# Tuning a minibinder against an archease domain-containing protein

The target is an archease domain-containing protein from Streptomycetaceae.

Target sequence: MDGREPVAPRRPGARGHRTLPHTADLRVEAWAPTAGDCVAEAVRAMVESFADTSGAAPVGERTCPVAAGSGEDLLVTVLEEVVYRLDAHGEIPLDVEVDADVGTDTGTGASRAAGGGPGPLVRFRMADAGTAREVGAVPKAVSLHDLRLRHDPDGWACGVTLDV

Starting minibinder sequence: GREELLARIRELKRRAERGELDVDEARIELRRAYHEFVLLAEVDDAEFYPLWRRFLKGRQEGDEELWRQATVDAFQWMIRNLE

Modelled complex:
């Protein structure tokens, strides 16, 4: 009896994430009912790969406006923001909300303005990274190769490789 | 404030032009400056994204000319919008 699916089963409306073994890099795959939630799941996967935040001390909320030309650009930019905030401020996200209208080519970020039309907004609830327990290698960068953010009949799915 | 940020960005641009920022420093300073910039300038962040994407591409490909020039261009864009 084959018993069990992979760690994170997929159904319509479901969300989740996982990391996959890779010799020199970390592969993140995530899924969710919306593109924004899918990116948020990727952020959670990234953070969980290197930090146990269960006792981490919150330091506040941060808002990051993100211009997006495509969903894949949004994915990269949001994940790079996490790396940036860790390096520059010693903060990691405890929670993330990505409010983006992705998946319509006519609504590309090339025409998006902060005050003009729909655009991505990322809100992070941040913790002091020094109060979290390190459980894996800290990512240094987000690779642009093999990026995927796709809308399937079952919802959204993404894949991204992290340089650790 | 605005005058302090402008002075800092001008110095960062000068350092970038002289090759005094490595790629990791450029990444950090671009994002830090941009976050302070958007609080003051109230401009369309869609103009920043092409510059940021060029930086990321240059870094990924090891193309020093590309990421360095993208860094300079991004700081210059911020300067023009803070003056």
């Amino acid at each position: 009896m084959d018993g069990r699916e992979p760690v994170a089963p997929r159904r319509p409306g479901a969300r989740g994430h996982r990391t996959l073994p890779h010799t020199a890099d970390l592969r993140v795959e995530a899924w969710a009912p919306t593109a924004g939630d899918c990116v948020a799941e990727a952020v959670r996967a990234m953070v969980e790969s290197f930090a146990d935040t269960s006792g981490a001390a919150p330091v506040g909320e941060r808002t990051c406006p993100v211009a997006a030309g495509s969903g894949e650009d949004l994915l990269v930019t949001v994940l790079e923001e996490v790396v940036y905030r860790l390096d520059a401020h010693g903060e990691i996200p405890l929670d993330v909300e990505v409010d983006a209208d992705v998946g319509t080519d006519t609504g590309t970020g090339a025409s998006r303005a902060a005050g003009g039309g729909p655009g991505p907004l990322v809100r992070f609830r941040m913790a002091d990274a020094g109060t979290a327990r390190e459980v894996g290698a800290v990512p240094k960068a987000v690779s642009l190769h093999d990026l995927r953010l796709r809308h399937d009949p079952d919802g959204w799915a993404c894949g991204v490789t992290l340089d650790v | 404030g605005r005058e302090e940020l402008l002075a800092r960005i001008r110095e960062l641009k000068r350092r970038a032009e002289r090759g005094e920022l490595d790629v990791d420093e450029a990444r950090i300073e671009l994002r830090r400056a941009y976050h302070e910039f958007v609080l003051l300038a109230e401009v369309d962040d869609a103009e920043f994204y092409p510059l940021w994407r060029r930086f990321l591409k240059g870094r990924q490909e090891g193309d020093e000319e590309l990421w360095r020039q993208a860094t300079v261009d991004a700081f210059q864009w911020m300067i023009r919008n803070l003056e």

Every structure and binding effect described here is a computer prediction, not a measurement.

## Binder helices 2 and 3

Would the binder mutation L56E disrupt binding to the target? Yes, predicted binding is weaker than for the parent, the best design so far, which here is the starting sequence. The mutation replaces a hydrophobic side chain on helix 3 with a charged one. Neither design docks convincingly, so contacts cannot explain the loss. L56 stays.

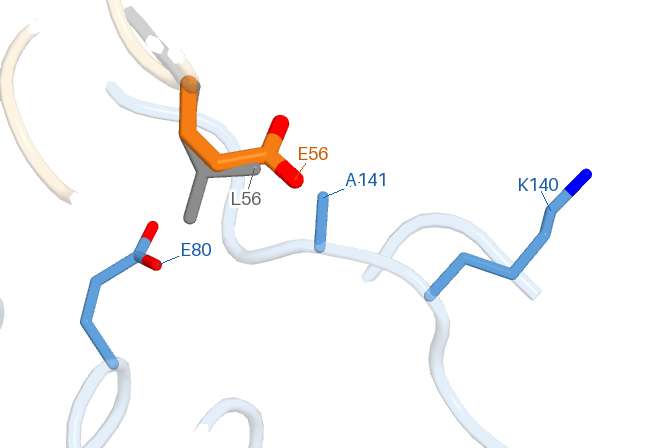
L56E near target E80, K140 and A141, with the parent laid onto the mutant's pose, the old side chain in gray, the new in orange and target residues in blue. Here and below, any dashes link polar atoms that lie close in one sampled model; a bond that most other predictions lack is treated as absent in the text.

How does H35M look for binding? Poor, as predicted binding deteriorates. On helix 2, a polar ring that can form hydrogen bonds gives way to a flexible, nonpolar chain. With no reliable placement for either design, the cause is unclear, and the parent keeps H35.

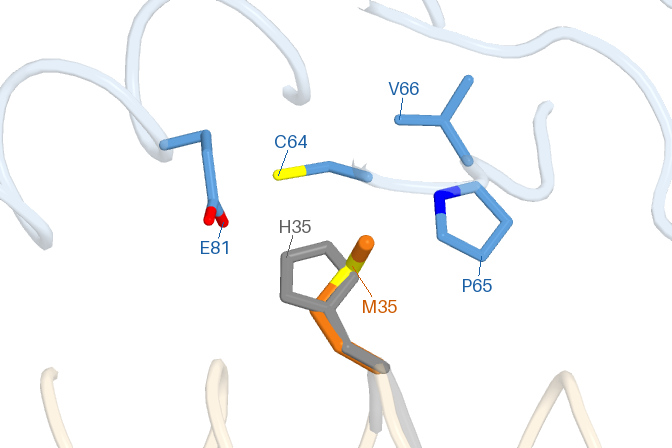
H35M near target C64, P65, V66 and E81, with the parent laid onto the mutant's pose.

Does D45K+R53V reduce the binder's affinity for the target? Yes, computed affinity seems to decrease. Both mutations lie on helix 3, one reversing a negative charge and the other removing a positive one. The binding mode is uncertain before and after, and neither mutation can be blamed alone. Both are dropped.

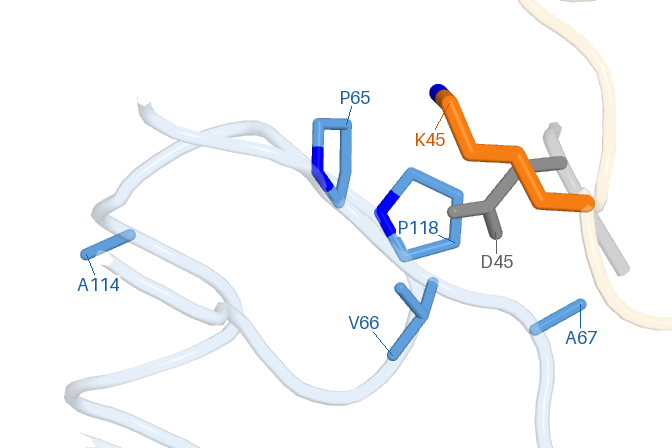
D45K near target P65, V66, A67, A114 and P118.

Is binding preserved in the R31H mutant? It is predicted to be preserved and improved. Unlike its parent, this mutant settles into a definite position, where H31 on helix 2 hydrogen-bonds to target E81 and rests against target Y84. A compact ring probably fits this stretch of target helix better than a long, flexible arginine. The mutant becomes the parent.

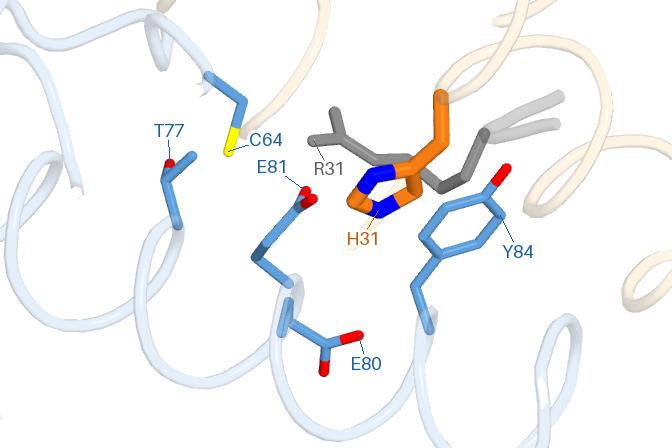
R31H among target C64, T77, E80, E81 and Y84.

## Helix 3, facing target D73 and L144

Relative to the parent, would R53N be expected to raise or lower binding? Lower it, most likely, and by a lot. Binder R53 forms a salt bridge with target D73, whereas the mutant has no dependable docking position. Asparagine is short and neutral, so it presumably lacks both the reach and the charge for that pairing. R53 stays.

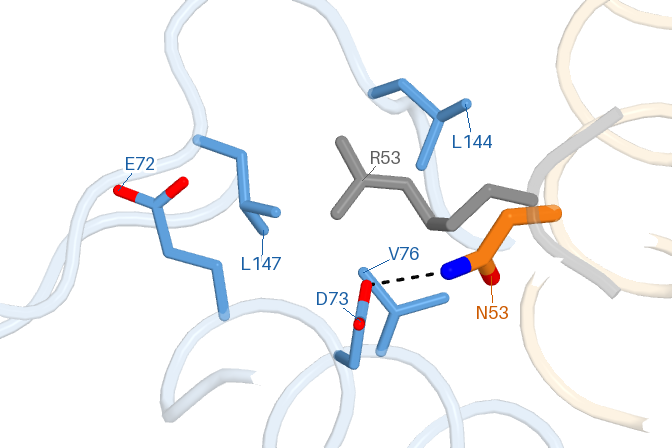
R53N near target E72, D73, V76, L144 and L147.

What does Q60A do to the bound state? The modelled complex is strongly destabilised. Binder Q60 lies against target S143 and L144, and hydrogen-bonds to H145 and the L144 backbone. Alanine has no side-chain amide to hold this target loop, which may be why the mutant cannot be placed reliably. The parent keeps Q60.

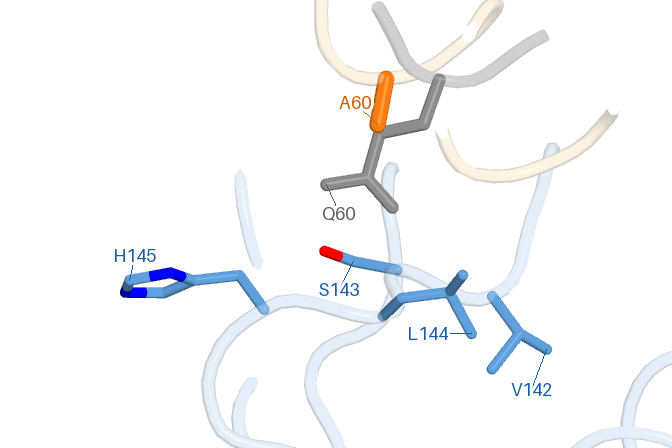
Q60A beside target V142, S143, L144 and H145.

Would R53L disrupt binding? Yes, binding is predicted to suffer. Leucine cannot reproduce the parent's salt bridge to target D73, and no clear binding mode emerges. The penalty is smaller than with asparagine, perhaps because leucine offers some hydrophobic surface, but there are no contacts to confirm that. The mutation is set aside.

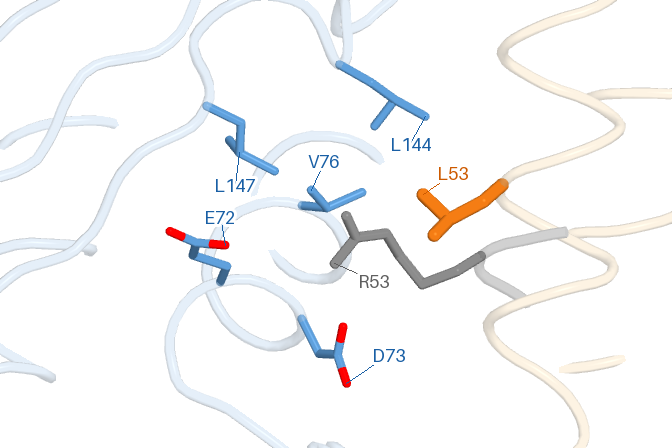
R53L near target E72, D73, V76, L144 and L147.

## Helix 2, facing target Y84

How does R32E look for binding? Promising, with predicted binding improved. Binder R32 only grazes target Y84, while the new glutamate packs against it. The shorter side chain may sit more comfortably by the ring, though the contacts do not show whether the charge reversal matters. R32E joins R31H in the parent.

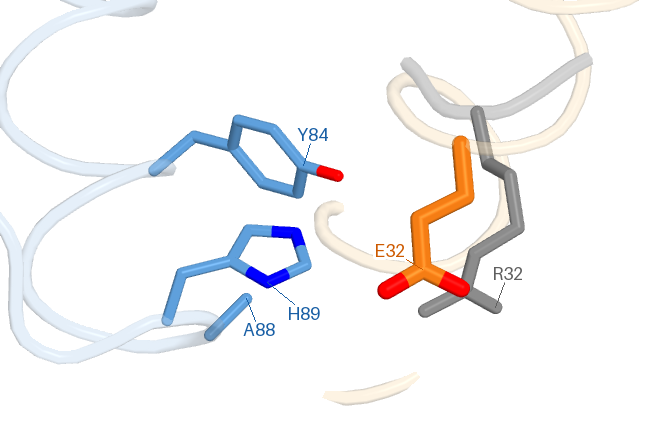
R32E beside target Y84, A88 and H89.

Does H31F reduce affinity for the target? No, computed affinity seems to increase. In this parent, H31 leans on target Y84, and phenylalanine extends that packing to target E80 and E81. Elsewhere, binder R27 gains a hydrogen bond to the backbone of target K140, and binder Y34 meets target A67. Even acidic residues have carbon stems to pack against, and a larger nonpolar ring probably covers them better. F31 is carried forward.

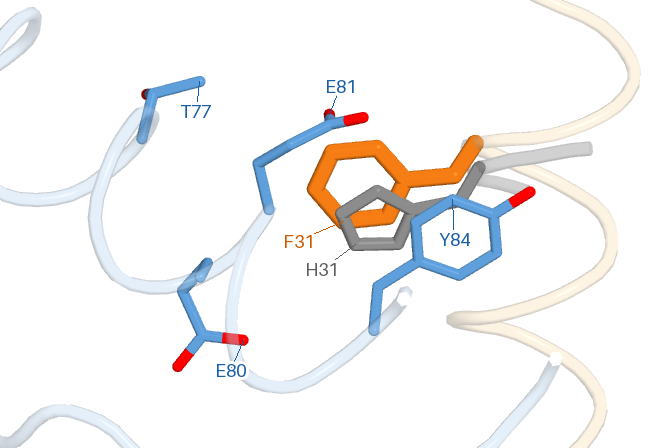
H31F among target T77, E80, E81 and Y84.

## The target's acidic helix and neighbouring loop

Is binding preserved in the F31H+Q60H mutant? No, predicted binding falls sharply. Binder H31 hydrogen-bonds to target E81 and still touches Y84, but gives up phenylalanine's broader packing. Binder H60 lies along target S143, L144 and H145 without glutamine's hydrogen bond to the L144 backbone. Binder R27 also loses its links to target E80 and K140, and binder F48 leaves target A67. F31H undoes an earlier gain, so the cost of Q60H alone is unknown. Neither is kept.

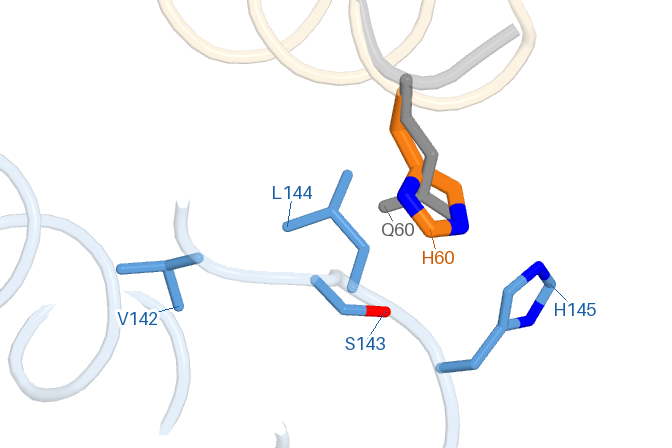
Q60H beside target V142, S143, L144 and H145.

Would R53L+L56V be expected to raise or lower binding relative to the parent? Most likely lower it, and substantially. In the parent, R53 pairs with target D73 and touches L144, while binder L56 nestles against target V76, E80 and L144. The mutant has no trustworthy pose. R53L was already unfavourable in an earlier parent, and shortening L56 may add to the damage. The parent is unchanged.

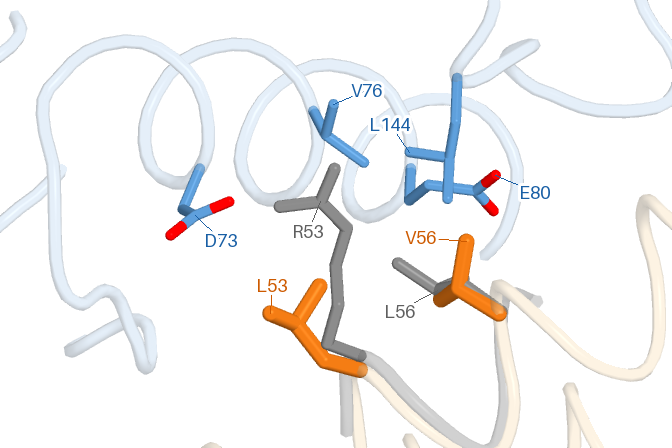
R53L+L56V near target D73, V76, E80 and L144.

How does R53W affect the bound state? It is destabilised in the model. Tryptophan hydrogen-bonds to target D73 and spreads over D73, V76, L144 and L147, but arginine's salt bridge is gone. Together with the asparagine and leucine results, this suggests that positive charge is worth more here than extra contact area. R53 remains.

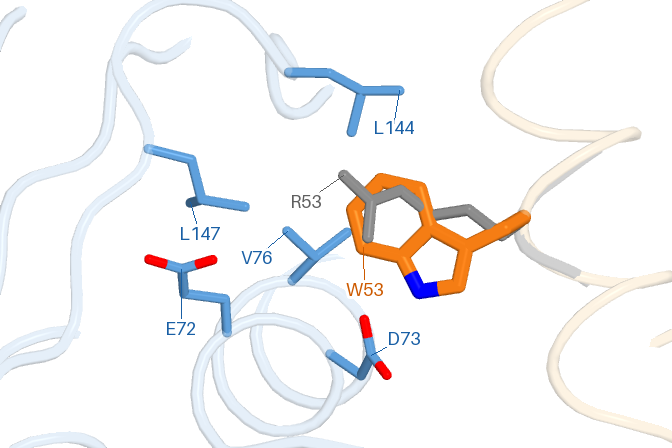
R53W among target E72, D73, V76, L144 and L147.

Would R27E+F31R disrupt binding? Yes, severely, according to the prediction. Binder R27 forms salt bridges with target E80 and D87 and hydrogen-bonds to the K140 backbone, while binder F31 covers target E80, E81 and Y84. The mutant no longer docks convincingly. Repulsion between acids and loss of the ring could both contribute, and both mutations are discarded.

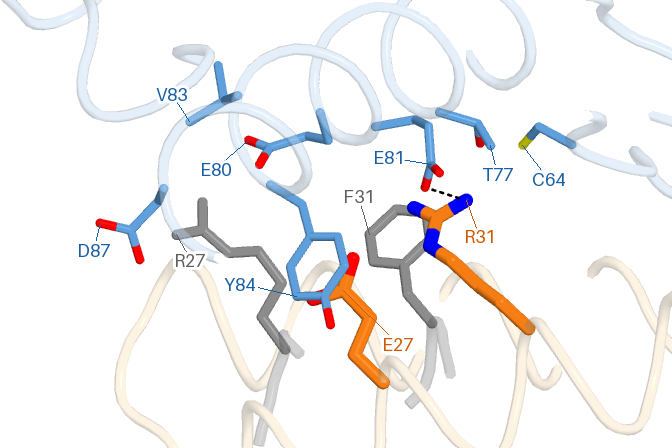
R27E+F31R near target E80, E81, V83, Y84 and D87.

## Along helix 3 and across to helix 2

How does V43A+D45L look for binding? Promising, as computed binding improves. Binder V43, in the loop before helix 3, only brushes target A113, whereas A43 forms a backbone-to-backbone hydrogen bond with it. Binder D45 skims target V66, A67 and G119, whereas L45 packs against target A110. A smaller loop residue and a nonpolar neighbour may let this region settle closer, though their effects cannot be separated. Both enter the parent.

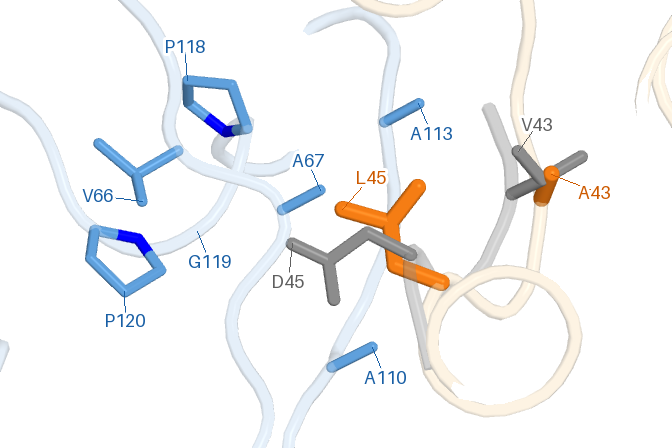
V43A+D45L near target V66, A67, A110, A113 and G119.

Does L56V reduce the binder's affinity? Yes, predicted affinity seems to drop steeply. Leucine reaches target V76, E80 and L144, but valine reaches only L144. Binder R27 also loses its salt bridge to target E80, and binder Y49 comes away from target A68 and G69. Hydrophobic character alone appears insufficient here without leucine's length and shape. L56 is retained.

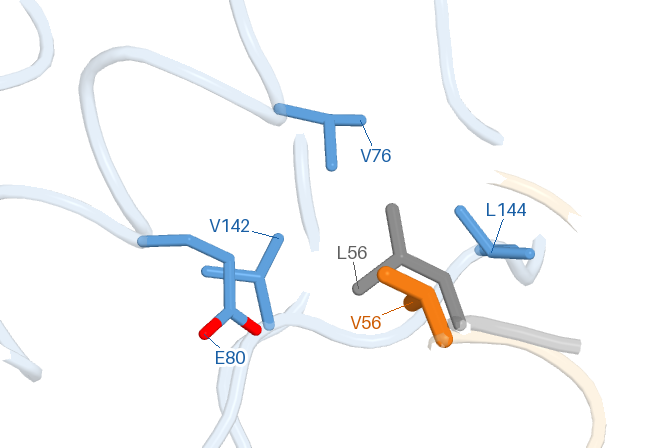
L56V among target V76, E80, V142 and L144.

Is binding preserved in the D24R+F48Y mutant? Preserved and improved, the prediction says. D24 on binder helix 2 has no lasting target contact, while R24 lies against target D87 and forms a salt bridge with it. On helix 3, Y48 touches target A67 just as F48 does. The new charge pair is a plausible explanation, but neither mutation is tested alone. Both are carried forward.

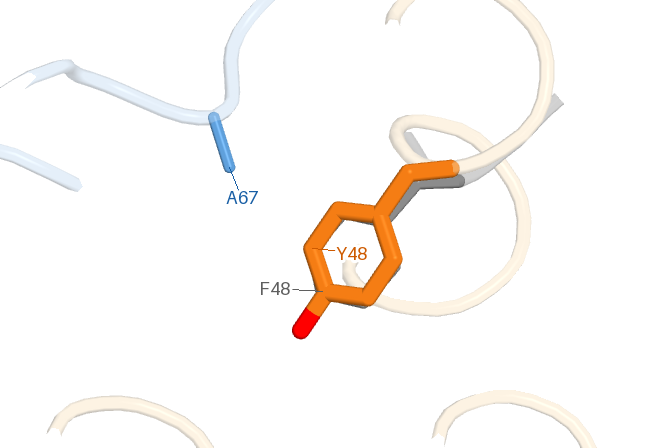
F48Y beside target A67.

Relative to the parent, would L39F be expected to raise or lower binding? Neither, as it would likely leave binding about the same. L39 on binder helix 2 makes no consistent contact, whereas F39 reaches target P65 and P118, and binder V38 also gains contact with P118. The contacts do not explain why this added packing brings no clear benefit. The parent keeps L39.

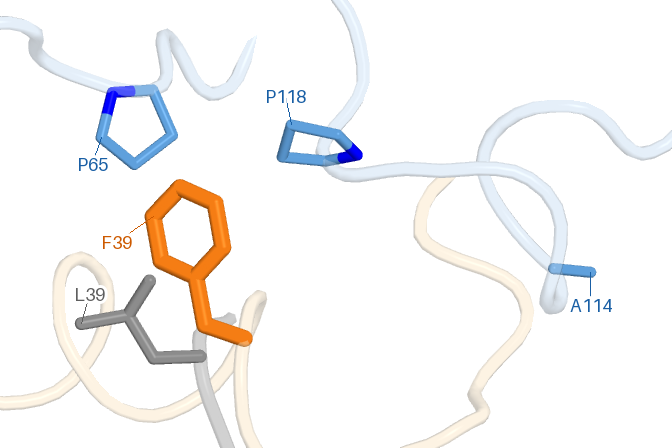
L39F near target P65, A114 and P118.

## The whole interface

The best design overall carries D24R+R31F+R32E+V43A+D45L+F48Y. It is predicted to bind far better than the starting sequence, with a well-defined interface.

Final sequence: GREELLARIRELKRRAERGELDVREARIELFEAYHEFVLLAEADLAEYYPLWRRFLKGRQEGDEELWRQATVDAFQWMIRNLE

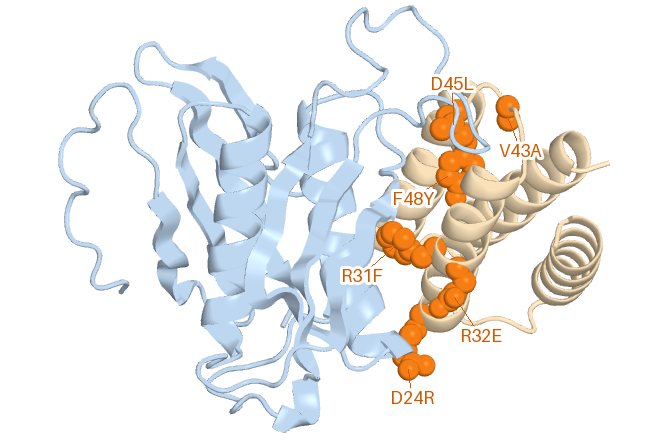
The final complex, with the target in pale blue, the binder in pale orange and side chains that differ from the start as orange spheres.

The predictions favour a binder that meets the target's acidic helix with long, positively charged side chains. Binder R24 pairs with target D87, R27 with target E80 and D87, R53 with target D73, and R59 with target E80. The evidence is most direct at position 53, where polar, aliphatic and aromatic replacements all fall short.

Between those charges, the models favour close packing, with phenylalanine at binder position 31 against target E80, E81 and Y84, and leucine at 56 against target V76 and E80. On either side they favour hydrogen-bonding groups. In the final complex, binder E32 bonds to target Y84 and H89, H35 to target E81, and Q60 to target S143 and the L144 backbone.

The other target loops meet mostly nonpolar side chains. Binder aromatics Y34, Y48, Y49 and W52 gather around target A67, though their individual worth is untested. Binder L45, favoured together with a small A43, ends up against target S111, R112 and P118.

The predictions argue against removing the charge at binder position 53, shortening or charging L56, trimming Q60 to alanine, swapping H35 for methionine or putting arginine at 31. An acid at 27 also looks risky, although it appears only in a double mutant. Extra bulk is no guarantee of better predicted binding, since aromatics at 39 and 53 touch more of the target without improving on their parents.